The target is a bacterial NYN domain-containing protein.

Target sequence: MKLFVIDGNNVYHAISAVRGAADQRRAFMDYLSGTNYFSAKKKATVVFDGSADESHTAGSVPFIKVIYSDQKKADDVIRKIVERESKKNRDRLVVISDDREVLLVAKESRVATMRNADFLKELRSVRDDNESLTLEQKERITEELRKVWG

Starting minibinder sequence: MSLSEEEKLEILLEAAIEGFLMALKSNRKYIRANDYDKIKKFAVAIKEQVKKKAKELVKENPKLSEEELKSRMTEFVVEKLEELIEEEEEQ

A model of the two together, with the target as the first chain:
């Protein structure tokens, strides 16, 4: 199992479609969810600066938890997550950011890091495989599941 | 703006289907998308767990948003299918 700790605001600035969106937090979460990269064995925690009580609040998506920094800086929240998780899961933990302070936090805890460009490239490689199920296959499988579970 | 219990169960059925599709994409080496007999076998194998989980989510979480309910259901189905795959690999 891998756990990705994602510096949300830093990473989404690297995605032009998200950067131009009216609700950037939601657009970023939709982008991540749409990649089909995350699963029971590849989970993520996205840290956003600010508060969940703002008008543009991103919600939960499968395998991706959202944490808002509220009154703290995102790098402080990331530090706490890394310090807590590195005690049990160091080899499975990956911090995603181009922010120098965040990268230093991860390195101090001997946790792997990945720069934004490399992370986005990895996400795109899985997205390119989304064509593995044709529309006809999806429709047929969906119909079968409705019969069995419905 | 509350959904009826029946409406929530229908939403959770769709979320369960989405979870199954996600798991198929992630496990293509083991489950071919055109192996409909195996797909049906797996769906039947987790059917009771899917139904039980859906009822549990509705009963124990009356205030969760539709999106949170769907997310939890989708995650559950992915996890159960992956467990089943691992069990078959150990046969």
């Amino acid at each position: 199992m891998k756990l990705f700790v994602i510096d949300g605001n830093n990473v989404y600035h690297a995605i032009s479609a998200v950067r131009g969106a009216a609700d950037q937090r939601r657009a970023f979460m939709d982008y991540l969810s749409g990649t089909n990269y995350f699963s029971a064995k590849k989970k993520a925690t996205v840290v956003f600066d600010g508060s969940a009580d703002e008008s543009h609040t991103a919600g939960s998506v499968p395998f991706i938890k959202v944490i808002y920094s509220d009154q703290k800086k995102a790098d402080d929240v990331i530090r706490k997550i890394v310090e807590r998780e590195s005690k049990k899961n160091r080899d499975r933990l990956v911090v995603i950011s181009d922010d120098r302070e965040v990268l230093l936090v991860a390195k101090e805890s001997r946790v792997a890091t990945m720069r934004n460009a490399d992370f986005l490239k990895e996400l795109r490689s899985v997205r390119d495989d989304n064509e593995s199920l044709t529309l006809e296959q999806k429709e047929r499988i969906t119909e079968e599941l409705r019969k069995v579970w419905g | 703006m509350s959904l009826s219990e029946e409406e929530k169960l229908e939403i959770l059925l769709e979320a369960a289907i989405e979870g199954f599709l996600m798991a198929l994409k992630s496990n293509r080496k083991y489950i071919r998308a055109n192996d409909y007999d195996k797909i049906k076998k797996f769906a039947v194998a987790i059917k009771e767990q899917v139904k039980k989980k859906a009822k549990e989510l509705v009963k124990e979480n009356p205030k969760l948003s539709e999106e949170e309910l769907k997310s939890r259901m989708t995650e559950f189905v992915v996890e159960k299918l992956e467990e089943l795959i691992e069990e078959e690999e150990e046969q």

All structures and binding effects described here are computed predictions, not experimental measurements.

## Variant 1

What does Ala33→His + Glu75→Phe do to the starting binder, our first baseline?

Result: The variant is far inferior by the score. In a binder loop, His33 settles against target Leu133. On helix 3, Phe75 still touches target Pro62 but cannot make glutamate's hydrogen bond to the Phe63 backbone. That loss may matter, though either mutation could be responsible.

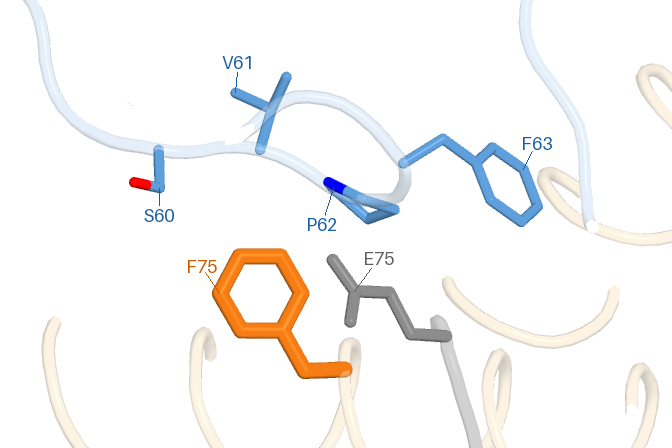
Glu75→Phe near target Ser60, Val61, Pro62 and Phe63, with the old side chain gray, the new orange and target residues blue. Here and below, any dashes link polar atoms that lie close in one sampled model; the text counts only contacts that most of the models share.

## Variant 2

How does Lys47→Arg fare on helix 2?

Result: It is predicted to be neutral. Arginine loses lysine's hydrogen bond to the target's Val148 backbone but still lies against Val148 and Trp149, suggesting that this bond is dispensable.

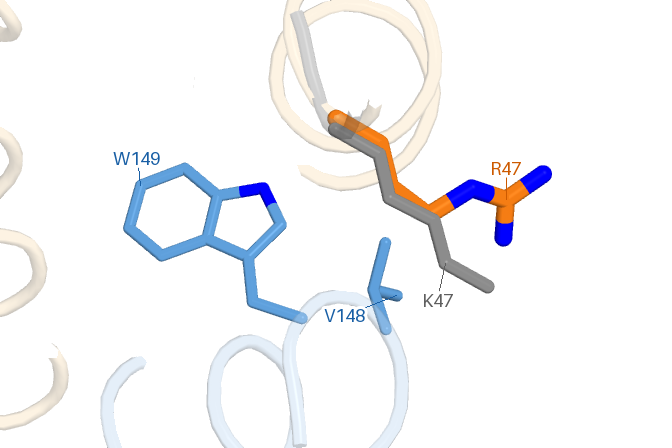
Lys47→Arg beside target Val148 and Trp149.

## Variant 3

What follows from Glu79→Leu + Glu86→Arg on helix 3?

Result: Weaker binding is predicted. The glutamates form salt bridges with target Lys43 and Lys41, respectively, while neither replacement holds a steady contact. These positive target residues probably favor acidic partners.

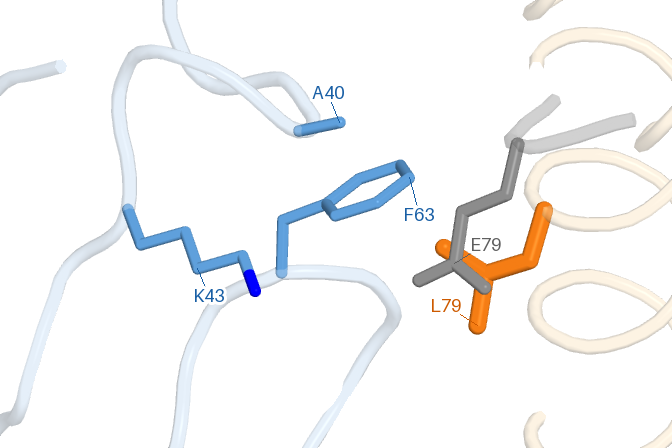
Glu79→Leu near target Ala40, Lys43 and Phe63.

## Variant 4

Now consider Phe20→Leu + Glu75→Ser: what happens?

Result: The pair is predicted to be strongly deleterious. In the baseline, helix 1's Phe20 rests on target Leu145 and Trp149, and Glu75 bonds to Phe63. The variant yields no reliable bound arrangement, so its contacts cannot explain the outcome.

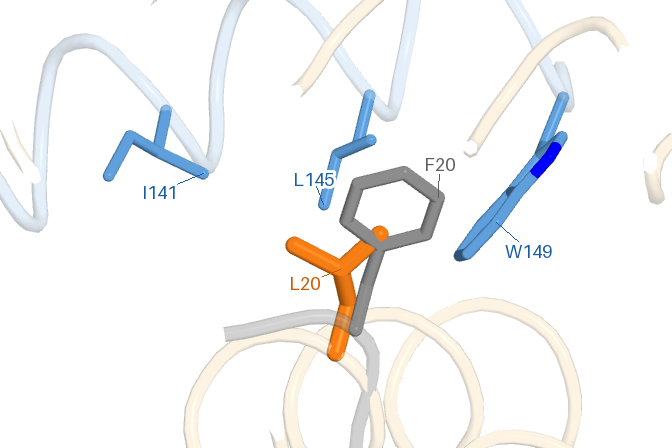
Phe20→Leu near target Ile141, Leu145 and Trp149.

## Variant 5

Does Glu14→Gln + Glu68→Tyr change the prediction?

Result: The score is essentially unchanged. On helix 1, Gln14 replaces a salt bridge to target Arg146 with a hydrogen bond, so an uncharged polar partner may suffice. Tyr68, at a previously unengaged helix 3 position, only grazes target Ser60.

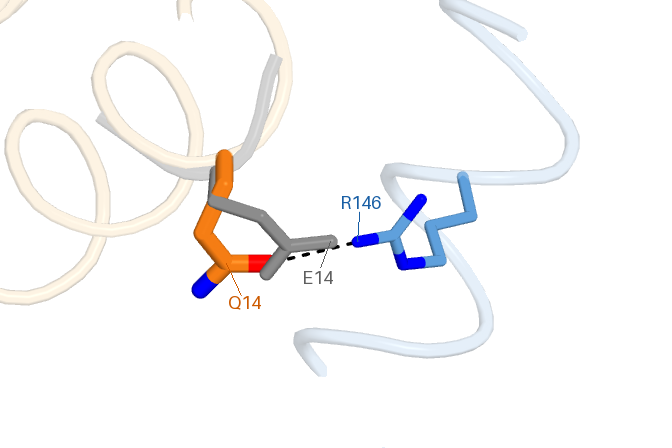
Glu14→Gln beside target Arg146.

## Variant 6

What about Ile46→Leu on helix 2?

Result: A neutral effect is predicted. Both isomers press against target Trp149, which apparently accepts either hydrophobic shape here.

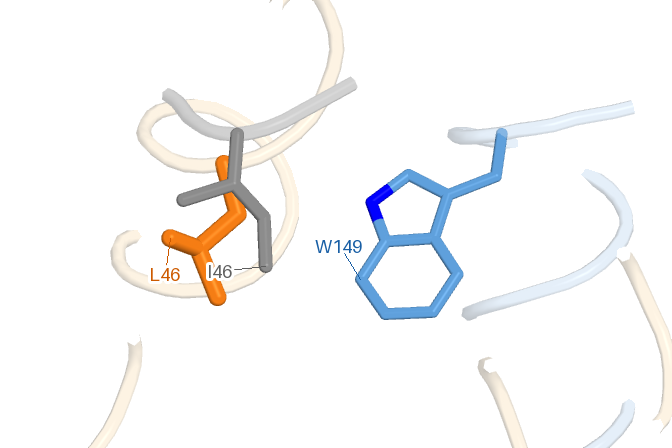
Ile46→Leu beside target Trp149.

## Variant 7

How does Ser26→Gln + Tyr36→Phe compare?

Result: This variant is predicted to bind more tightly and becomes the baseline. On helix 1, Ser26 only brushes target Asn36, whereas the longer glutamine hydrogen-bonds to the backbone of Asn36 and Phe38. On helix 2, Phe36 keeps tyrosine's packing against target Arg140 and Ile141. The new bonds are a plausible cause, but neither mutation is tested alone.

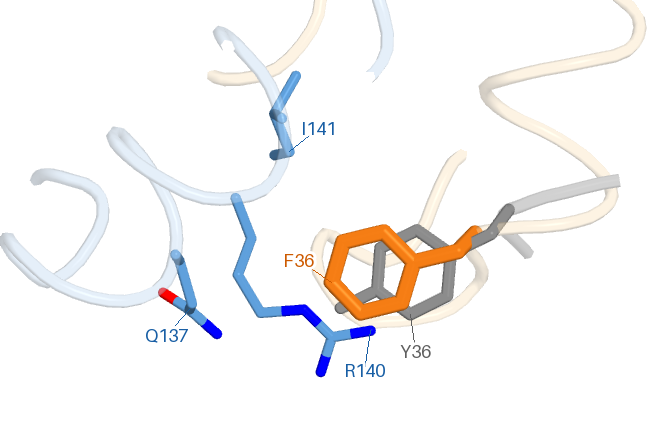
Tyr36→Phe near target Gln137, Arg140 and Ile141.

## Variant 8

What does the loop mutation Arg28→Lys do?

Result: It scores level with the baseline. Arginine skims the target from Asp129 to Ser132, while lysine hydrogen-bonds to the Asp129 backbone. A bond at this probably exposed edge seems worth little.

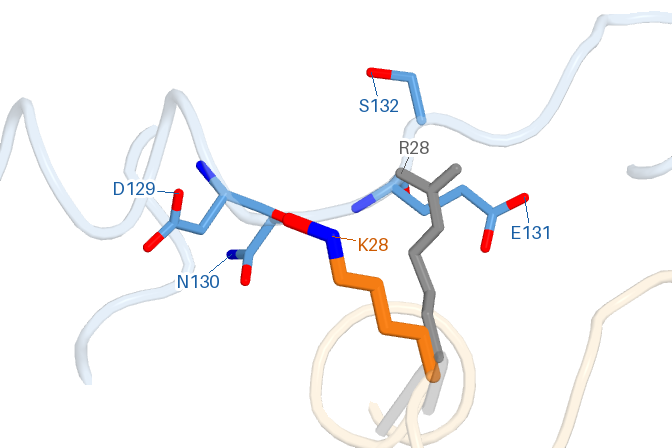
Arg28→Lys near target Asp129, Asn130, Glu131 and Ser132.

## Variant 9

Where does Phe20→Leu + Lys47→Tyr leave the design?

Result: Much weaker binding is predicted. Leu20 still meets target Leu145 and Trp149, while Tyr47 keeps Trp149 but loses Val148. New salt bridges elsewhere do not compensate. The smaller leucine may fill its space poorly, though Tyr47 could also be responsible.

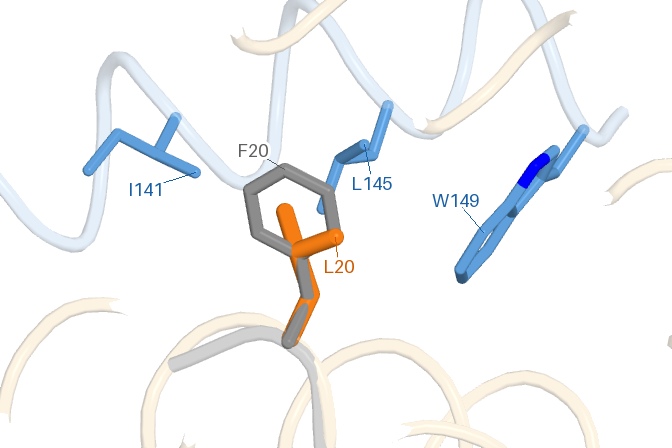
Phe20→Leu near target Ile141, Leu145 and Trp149.

## Variant 10

What is the effect of Ala16→Phe + Glu82→Trp?

Result: The variant is inferior by the score. On helix 1, Phe16 adds target Leu145 to alanine's Trp149 contact, and on helix 3, Trp82 leans on target Lys41, which glutamate scarcely reaches. However, binder Ile17 and Phe20 lose Trp149, and Glu14 loses its salt bridge. The added bulk may displace well-fitted neighbors.

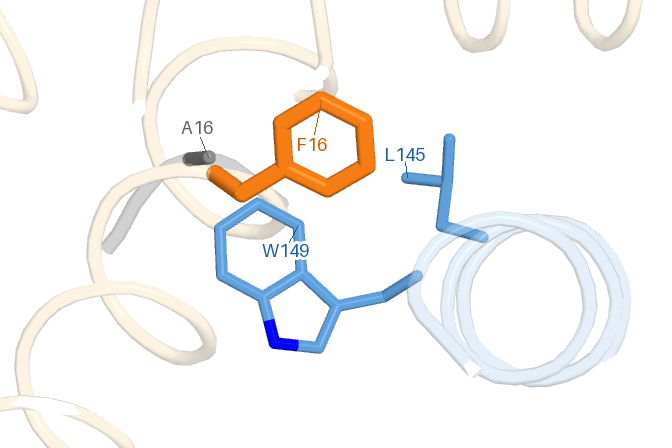
Ala16→Phe beside target Leu145 and Trp149.

## Variant 11

And how does Ala43→Asp + Glu86→Asp perform?

Result: It is predicted to be deleterious. Asp86 preserves the salt bridge to target Lys41. Asp43, on helix 2, hydrogen-bonds to target Trp149 but sets a charge against Leu145 and Val148, while binder Val44 loses Val148. Replacing alanine with an acid in these hydrophobic surroundings is the likelier cost.

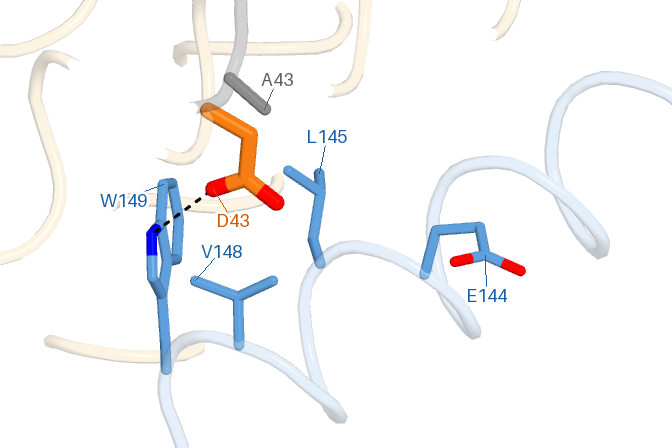
Ala43→Asp near target Glu144, Leu145, Val148 and Trp149.

## Variant 12

What comes of Ser71→Ile on helix 3?

Result: The mutation is predicted to be beneficial and joins the baseline. Serine packs only against target Pro62, whereas isoleucine spans Ser60, Val61 and Pro62. The larger nonpolar side chain probably covers this loop better.

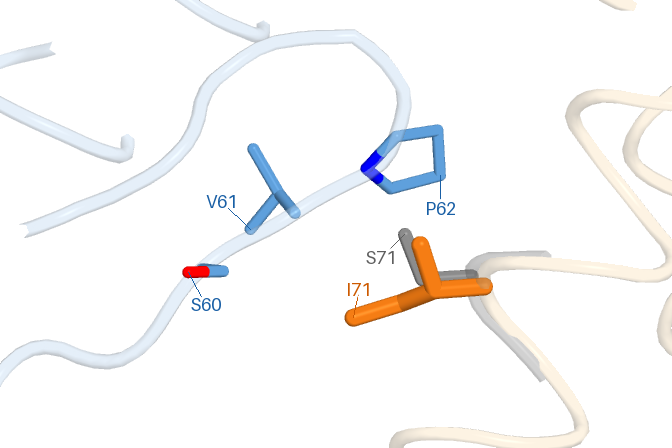
Ser71→Ile beside target Ser60, Val61 and Pro62.

## Variant 13

How does Lys40→Met + Lys47→Arg compare on helix 2?

Result: The two designs score about equally. Met40 rests on target Glu144 and Val148, which lysine hardly touches. Arg47 again loses the Val148 backbone bond, and binder Glu79 loses its salt bridge, so gains and losses may cancel.

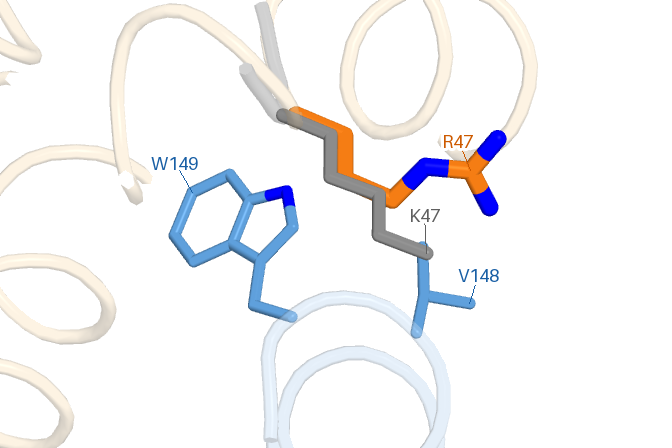
Lys47→Arg beside target Val148 and Trp149.

## Variant 14

Does Gln49→Lys on helix 2 matter?

Result: Predicted binding stays about the same. Neither residue makes lasting contact with the target, which probably explains the indifference.

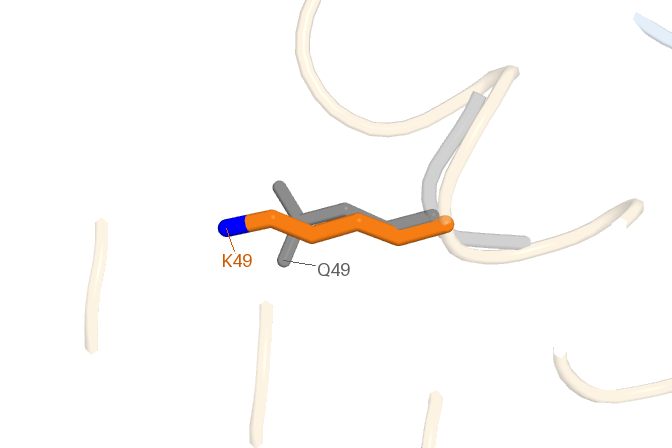
Gln49→Lys, with no target residue close enough to draw.

## Variant 15

What happens with Lys25→Gln on helix 1?

Result: The prediction is neutral. Lysine lies against target Leu133, while glutamine bonds to that residue's backbone and touches Asn36 and Ser132. The extra contacts bring no evident benefit.

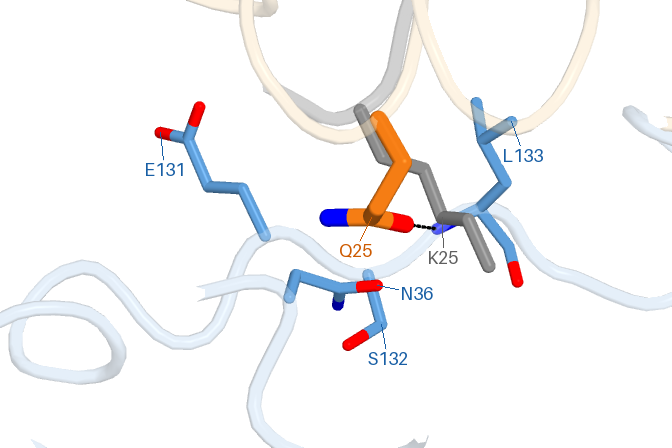
Lys25→Gln near target Asn36, Glu131, Ser132 and Leu133.

## Variant 16

What if the mutations are Lys25→Gln + Lys40→Met?

Result: The combination is neither superior nor inferior by the score. Gln25 again bonds to the target's Leu133 backbone, and Met40 again meets Glu144 and Val148. Both positions appear tolerant.

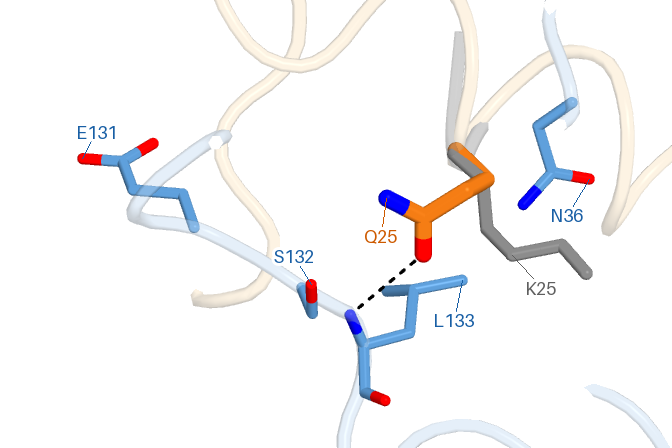
Lys25→Gln near target Asn36, Glu131, Ser132 and Leu133.

## Variant 17

How does Val44→Met + Glu75→Ile fare?

Result: It is predicted to bind far more weakly. On helix 2, Met44 keeps valine's contact with target Val148. Ile75 retains packing on target Pro62 and Phe63 but loses the backbone hydrogen bond. Every variant replacing Glu75 scores far lower, which implicates that bond, although each carries another mutation.

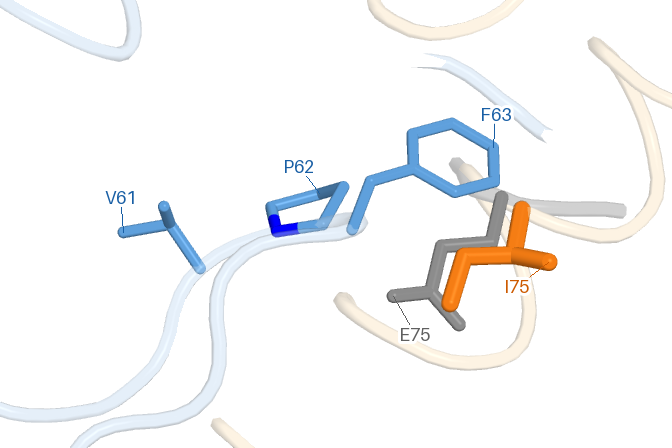
Glu75→Ile near target Val61, Pro62 and Phe63.

## Variant 18

What does Phe36→Leu + Glu82→Met do?

Result: The pair is predicted to be neutral. Leu36 keeps target Arg140 but loses Ile141, and Met82 gives up glutamate's faint contacts around target Ala40. An aromatic ring at binder position 36 seems optional.

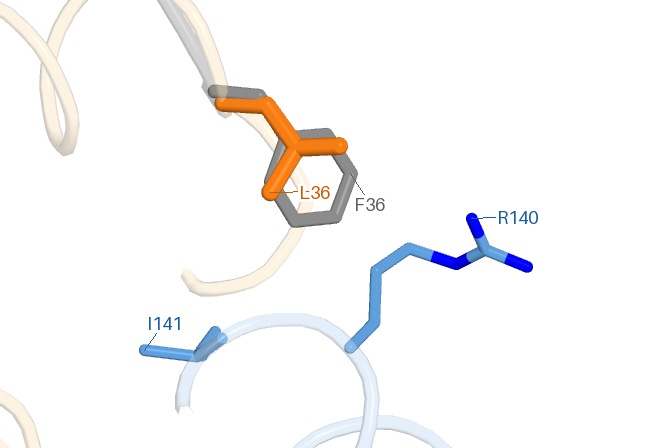
Phe36→Leu beside target Arg140 and Ile141.

## The final design

The best design carries Ser26→Gln + Tyr36→Phe + Ser71→Ile. It is far superior to the start by the score, and its interface is predicted with confidence.

Final sequence: MSLSEEEKLEILLEAAIEGFLMALKQNRKYIRANDFDKIKKFAVAIKEQVKKKAKELVKENPKLSEEELKIRMTEFVVEKLEELIEEEEEQ

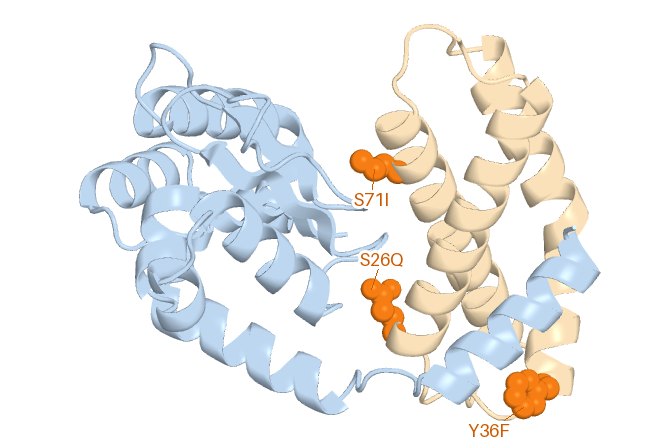
The final complex, with the target pale blue, the binder pale orange and side chains that differ from the start as orange spheres.

## What this target wants

The predictions favor a close hydrophobic fit around the target helix bearing Ile141, Leu145, Val148 and Trp149. Binder Leu13, Ile17, Phe20, Leu21, Leu24, Ile39, Val44, Ile46 and Val50 supply it, with small alanines at 16 and 43, phenylalanine or leucine at 36, and lysine or arginine at 47.

At the target's Ser60–Phe63 loop, they favor nonpolar Ile71, the only mutation predicted to help on its own, and Glu75 as a backbone hydrogen-bond partner. Nearby, they favor binder Gln26 reaching the target's Phe38 backbone, and acids at 79 and 86 facing target Lys43 and Lys41.

The changes to avoid, all inferred from paired mutations, are replacing Glu75, shrinking Phe20, enlarging Ala16, putting a charge at 43 and removing the acids at 79 and 86 together. Extra contacts from binder positions 25, 28 and 40 bring no clear predicted gain.